Scientist: The target is a PLD-like domain-containing protein from Bacteroidota: MKTNNIIGTIEISHEIENLIQDSFRTLIFVSPYLKITERIKSKLSIHLPKIDNCFFIYRKSELRNSERLWLESFSNIHLIEVKNLHSKVYLNDNKCILTSMNFYEYSQINNFEIGIIIDRKNDKESFEGVIEQILLMTKLSSNNIALQKELDKLSDFSAGKLFLEIRRITSENRLKDYENFCNEVRKIINIEINELYEDGSAILRRADLGQERYLKVFNTLK

The starting design is a 66-residue minibinder: MSREEMTRAEQAKEDYEELATIIKAMIDYAIEKGNYEKADELMEALKLLTDFYEEEMKEIEEEEKQ

Co-folded model of the target and the binder:
């Protein structure tokens, strides 16, 4: 368990740079306003070739043309507009910064800013909760498919979410209605299989193989 | 076979067997891909379904006594 990770203005700026330096697959920047300073341009130019995808999620109509042109010069930078965005969240594969500070207000250090660092290894639940909020705020955005794929990689979407939803339904339906419980579980399973369409065919073929193979594996895992 | 021709107990059993078979196939797939964390979580989901099914069968048996 990590101790208190509350940080102030100067530390927030340094930790954003550390997120960029330490990323190996994914960078996500959520901020209503974007200012890409020369310092950040240099950092991103050095580190973008080694990562898979970088997402800038910003408030609709608040991205200046000069910033857009520079960001669009990279094939692995994705721009996502969100209506009514007020959140400031910066994350990579392992860490998240939740803060009051816009990206990148470093040059205006006369503001008192506060932030919290969430380390995935020490607080997986909070890290995944931030990811769920990013999915929610970008749900209606037109360019969100690549983001959804990367966030699925960052969170334990598959079995973890299925298990939590089944547990929730079990608590709510426990007393009275097994048929409705089964119908809800069927819906959740169908969503999982449909999202993995190519793999979903393999799952359905395995269901036809008979139960003996599955019982053998089941007993081994216990 | 029509669900309209089945007893409540037969219906509960068919629903359980369908869902359990699919979840077991998902466990097998997760193991083949080396995703043992997912396989463990799917096994917990199967346990929850099984527990609810067993509780439903108890309730059906108690109602048939009345």
């Amino acid at each position: 368990m990590k101790t208190n990770n509350i940080i102030g203005t100067i530390e927030i700026s340094h930790e954003i740079e550390n997120l960029i330096q330490d990323s190996f697959r994914t960078l996500i920047f959520v901020s209503p306003y974007l200012k890409i300073t020369e310092r950040i341009k240099s950092k991103l130019s050095i580190h973008l070739p080694k990562i898979d995808n970088c997402f800038f999620i910003y408030r609709k109509s608040e991205l200046r043309n000069s910033e857009r042109l520079w960001l669009e010069s990279f094939s692995n930078i994705h721009l996502i507009e969100v209506k009514n965005l007020h959140s400031k969240v910066y994350l990579n594969d392992n860490k998240c910064i939740l803060t009051s500070m816009n990206f990148y207000e470093y040059s205006q250090i006369n503001n008192f800013e506060i932030g919290i660092i969430i380390d995935r290894k020490n607080d997986k639940e909070s890290f995944e909760g931030v990811i769920e909020q990013i999915l929610l705020m970008t749900k209606l955005s037109s360019n969100n498919i690549a983001l959804q794929k990367e966030l699925d990689k960052l969170s334990d979407f598959s079995a973890g979410k299925l298990f939590l939803e089944i547990r929730r339904i079990t608590s709510e339906n426990r007393l009275k209605d097994y048929e409705n419980f089964c119908n809800e579980v069927r819906k959740i399973i169908n969503i999982e299989i449909n999202e993995l369409y190519e793999d979903g065919s393999a799952i359905l073929r395995r269901a036809d193989l008979g139960q003996e193979r599955y019982l053998k594996v089941f007993n081994t895992l216990k | 076979m029509s669900r309209e021709e089945m007893t409540r107990a037969e219906q509960a059993k068919e629903d359980y067997e369908e869902l359990a078979t699919i979840i077991k196939a998902m466990i097998d797939y997760a193991i083949e891909k080396g995703n043992y964390e997912k396989a463990d979580e799917l096994m917990e989901a199967l346990k929850l379904l099984t527990d609810f099914y067993e509780e439903e069968m108890k309730e059906i048996e108690e109602e048939e006594k009345q």

Where do they meet?

Colleague: Two binder helices lie across a mostly helical site. On helix 1, binder L19 rests on target C182, V185 and R186, while acidic side chains pair with target R186 and R206. On helix 2, binder L48, L49 and F52 cover a patch that includes target F163, I166, Y178 and F181. All structures and effects here are computed, and none is confirmed by experiment.

Scientist: The first round is K24M. What happens?

Colleague: Predicted affinity is higher, so this becomes the parent, the design that further swaps build on. On helix 1, lysine touches target Y214, whereas methionine reaches both Y214 and F218. An uncharged, flexible chain probably suits those rings better, though the binder also shifts and gains contacts elsewhere.

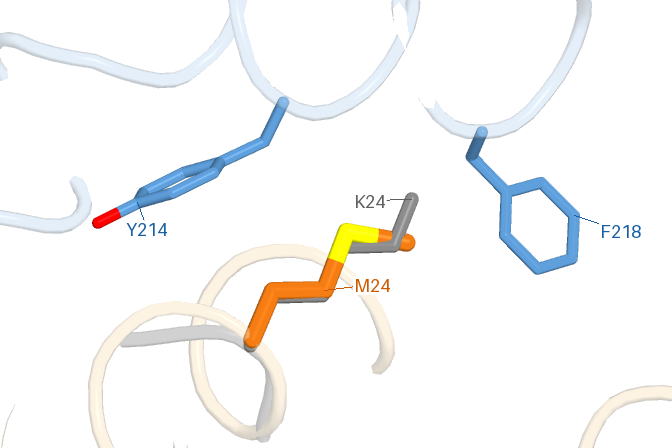
K24M is shown beside target Y214 and F218, with the old side chain gray, the new one orange and target residues blue. In every panel, a dashed line is a polar contact in that particular model; the text counts only contacts that most of the models share.

Scientist: What about E32D+E56V?

Colleague: The pair has higher predicted affinity and is carried forward. Binder D32 keeps the salt bridge to target R206, and V56 on helix 2 lies against target Y178 as the glutamate does. Valine may suit that ring better, but neither swap is tested alone.

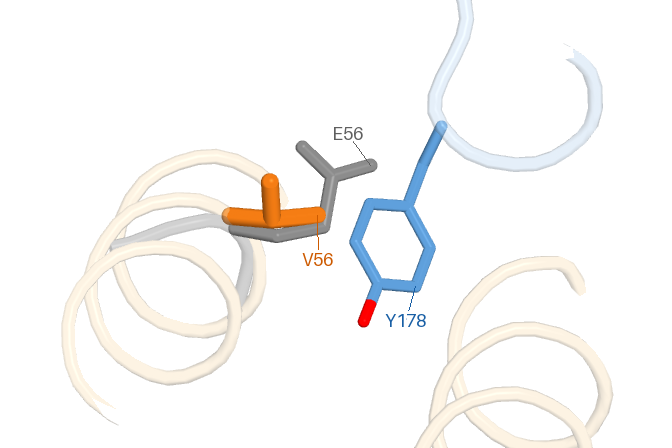
E56V is shown next to target Y178.

Scientist: And E18D+L48E+L49E?

Colleague: Predicted affinity is far lower, with no reliable placement of the binder. In the parent, E18 pairs with target R186, L48 covers target F163, I166 and R167, and L49 meets target F181. Two new charges on that largely nonpolar patch are a plausible cause, though the shorter acid at 18 may contribute.

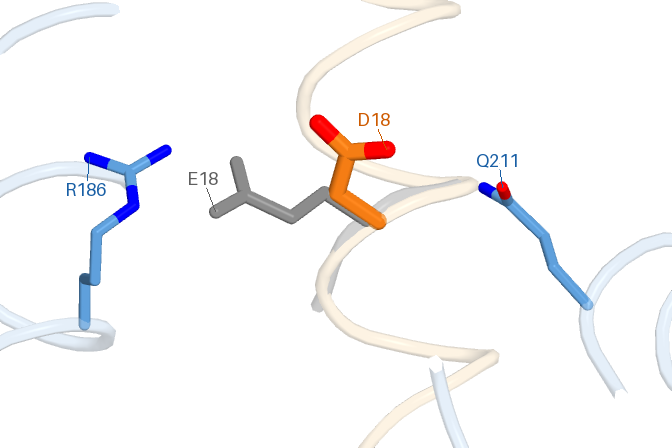
E18D is overlaid on the parent's pose near target R186 and Q211.

Scientist: What does L48E do alone?

Colleague: It lowers predicted affinity. Glutamate forms a salt bridge with target R167 and touches L164, but gives up leucine's contacts with target F163 and I166. Here the charge pair seems not to repay the lost packing.

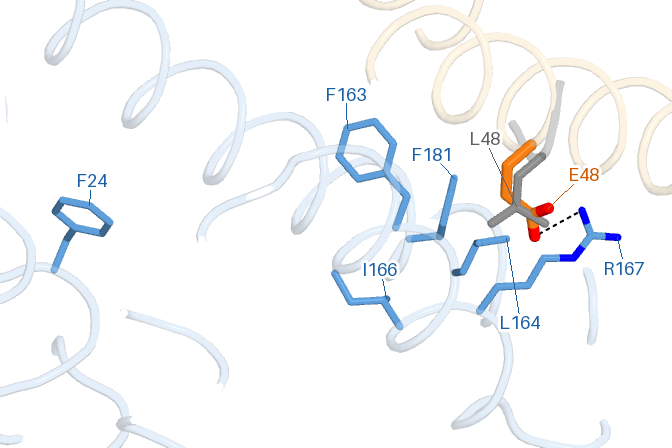
L48E is shown among target F163, L164, I166 and R167.

Scientist: How does K33V+A45E fare?

Colleague: Its predicted affinity is lower than the parent's. Binder position 33 has no lasting contact either way. On helix 2, A45 sits against target L162 and F163; glutamate loses L162, touches target A159 and hydrogen-bonds to the backbone of G160. The binder shifts, perhaps because a larger, charged group fits poorly there.

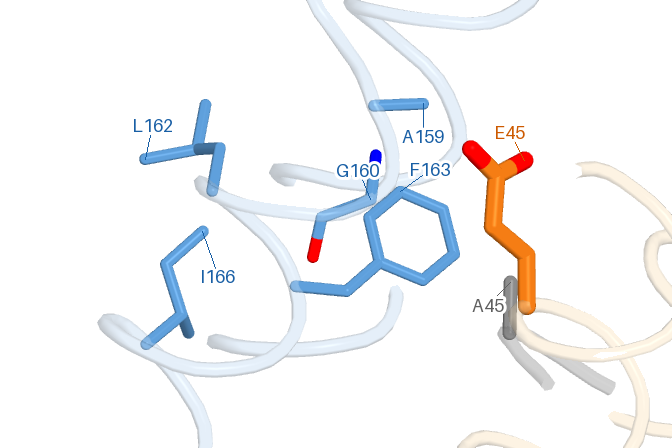
A45E is shown with target A159, G160, L162 and F163.

Scientist: What comes of I22V+L48E?

Colleague: Lower predicted affinity again. On helix 1, V22 settles against target I189, which isoleucine only grazes. Binder E48 pairs with target R167 and retains F163, but still loses I166. The outcome resembles L48E alone, so valine apparently offers no rescue.

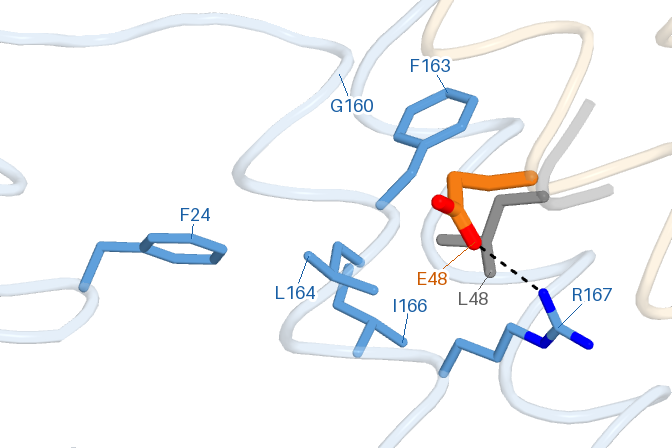
L48E is shown beside target F163, L164, I166 and R167.

Scientist: And R3V+E55I?

Colleague: Predicted affinity comes out far lower. Binder R3, in a loop, loses its salt bridge to target E179, and position 55 loses a faint contact with target L175. Neither replacement engages the target steadily. These modest changes do not explain so large a drop.

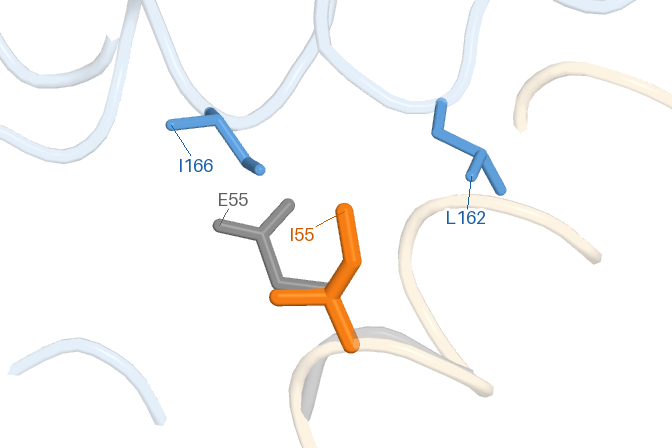
E55I is shown with target L162 and I166.

Scientist: What about M24K+F52A?

Colleague: This pair has much lower predicted affinity. The restored lysine loses methionine's hold on target Y214 and F218. Binder F52 spans target T170, Y178 and F181, while alanine reaches only F181. Each helix loses contact with aromatic rings, and both losses probably matter.

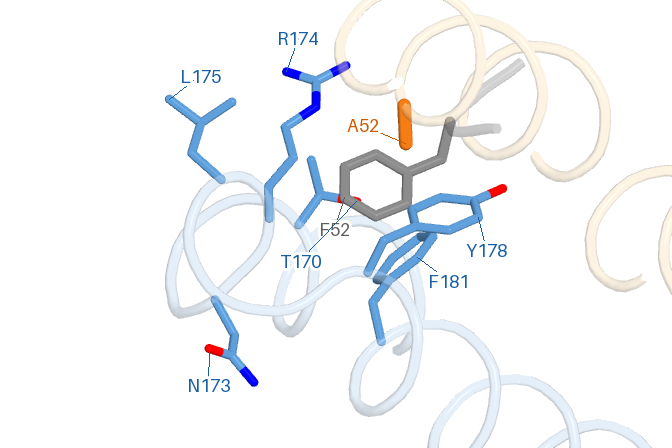
F52A is shown among target T170, L175, Y178 and F181.

Scientist: How does E17V+L48G compare?

Colleague: It is lower in predicted affinity. On helix 1, V17 keeps the contact with target L215 and adds Q211. Glycine at 48 leaves target F163 and I166 and hardly reaches R167, which again suggests that covering this patch matters.

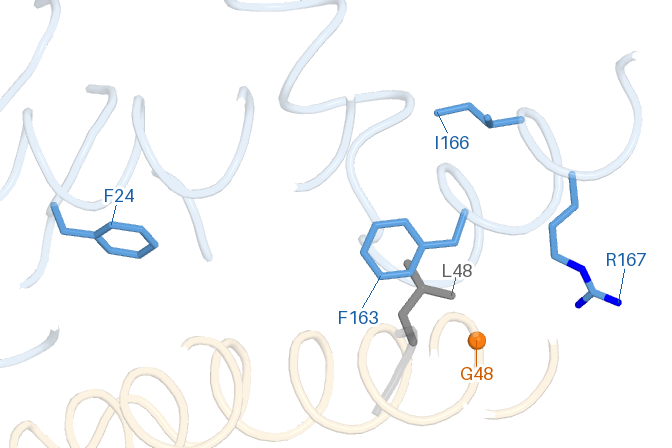
L48G is shown beside target F163, I166 and R167.

Scientist: What happens with L19Y+L42K+F52W?

Colleague: Predicted affinity is far lower, and no dependable pose emerges. Binder L19 and F52 already fit against the target, around V185 and F181 respectively, so bigger side chains may crowd them. Binder L42 only brushes target L162, E192 and Y197. The three effects cannot be separated here.

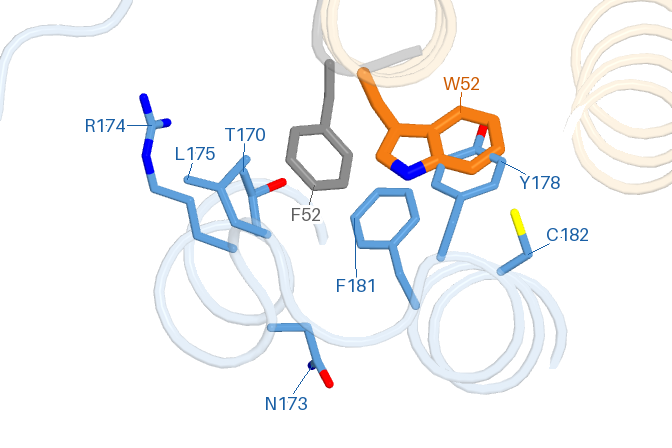
F52W is overlaid on the parent's pose near target T170, Y178 and F181.

Scientist: And A30Q+K38Y?

Colleague: Predicted affinity is higher, making this the new parent. Binder A30 has no steady contact, but glutamine lies against target Y197 and hydrogen-bonds to it. On helix 2, Y38 trades lysine's salt bridge with target E192 for hydrogen bonds to E192 and Y197, and touches target A159. Both swaps combine packing with polar bonding, so either could contribute.

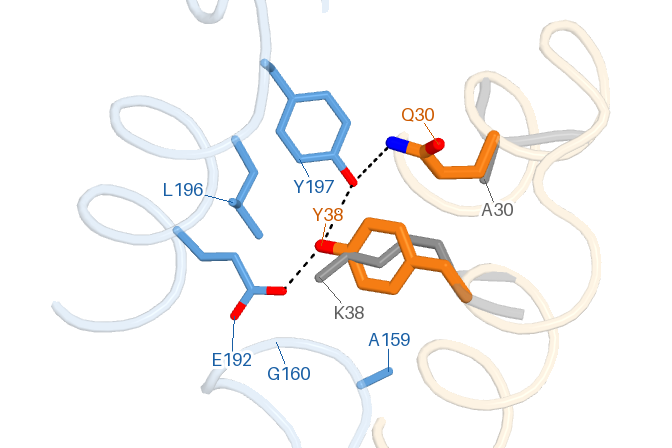
K38Y and A30Q are shown with target A159, E192 and Y197.

Scientist: What does A12V+L48E+E55R give?

Colleague: Higher predicted affinity, and all three swaps are kept. On helix 1, V12 meets target Y178 as alanine does, possibly with more nonpolar surface. Binder R55 only skims target T170 and L175, where glutamate rests on L175. Binder E48 loses target F163 and pairs with R167, but this time retains I166. That may make it tolerable, but the parent and the accompanying swaps both differ from earlier rounds, so no single swap earns the credit.

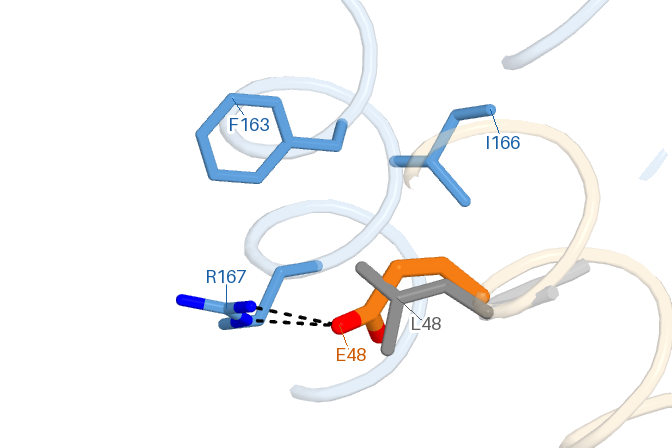
L48E is shown against target F163, I166 and R167.

Scientist: How about R8G+L42I?

Colleague: Predicted affinity is much lower. Glycine removes binder R8's faint contacts with target L175 and K176, and I42 grazes only target Y197, losing L162 and E192. Such marginal contacts explain little; glycine may instead destabilize helix 1.

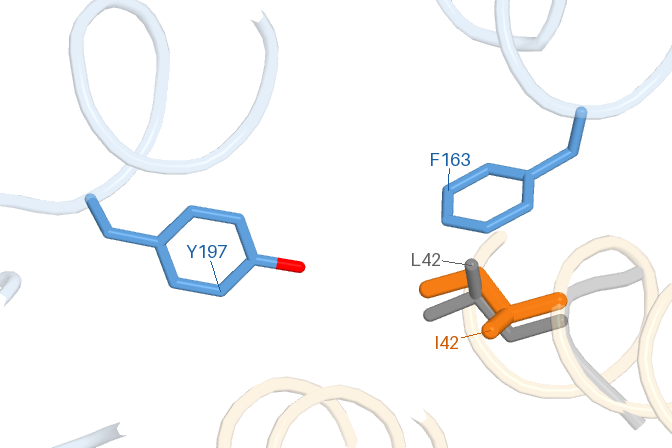
L42I is shown near target F163 and Y197.

Scientist: And A45L+L49R?

Colleague: That gives far lower predicted affinity and leaves the binder's position uncertain. In the parent, A45 nestles against target L162 and F163, and L49 against target F181. Extra bulk at one site or a buried charge at the other could disrupt this nonpolar face.

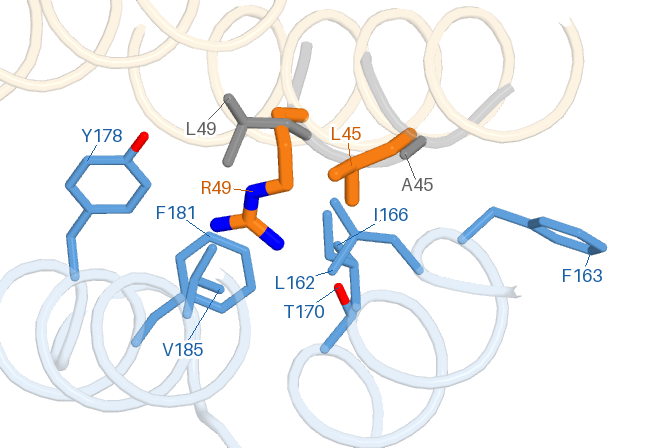
L49R and A45L are overlaid on the parent's pose near target L162, F163 and F181.

Scientist: What does L19Y do alone?

Colleague: Predicted affinity is far lower, again without a trustworthy pose. Leucine fits against target C182, V185 and R186, where tyrosine is probably too large. This swap could account for the earlier L19Y+L42K+F52W result, though that does not clear the other two.

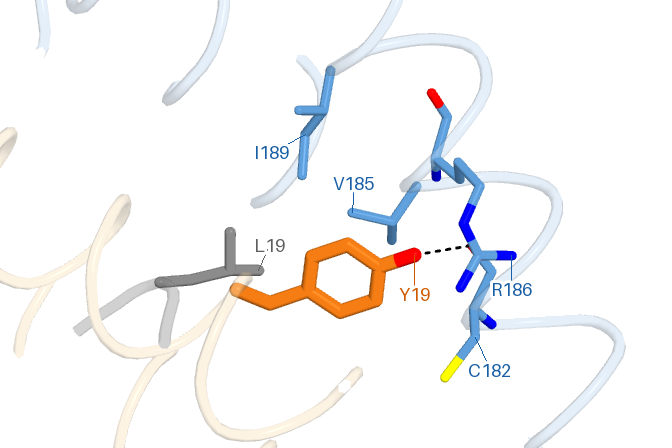
L19Y is shown with target C182, V185, R186 and I189.

Scientist: Which design is best overall?

Colleague: The one carrying A12V+K24M+A30Q+E32D+K38Y+L48E+E55R+E56V. Its predicted affinity is far higher than the starting design's, and its interface is modelled with confidence: MSREEMTRAEQVKEDYEELATIIMAMIDYQIDKGNYEYADELMEALKELTDFYERVMKEIEEEEKQ

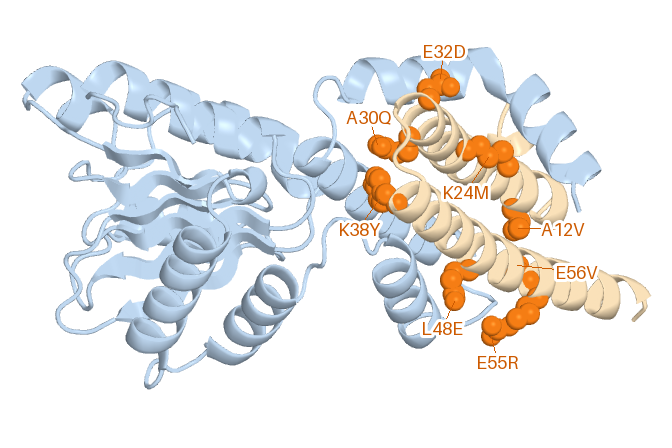
The final complex is shown with the target pale blue, the binder pale orange and side chains that differ from the start as orange spheres.

Scientist: So what does this target want from a binder?

Colleague: The predictions favor a nonpolar face across both helices. That means leucine at binder 19 against target C182 and V185, methionine at 24 against target Y214 and F218, and small alanine at 45 beside target L162 and F163. Binder L49, F52, V12 and V56 cover the region around target Y178 and F181.

Around that face, they favor acids at binder 18 and 28 for target R186 and R206, and hydrogen-bonding Q30 and Y38 near target Y197. Binder 48 does best when it reaches target I166, with leucine or, in one combination, glutamate.

They argue against tyrosine at binder 19 and, less directly because those swaps come in groups, against bulk or charge at 45, charge at 49, and stripping the side chain at 48 or 52. A new salt bridge is no sure substitute for lost packing.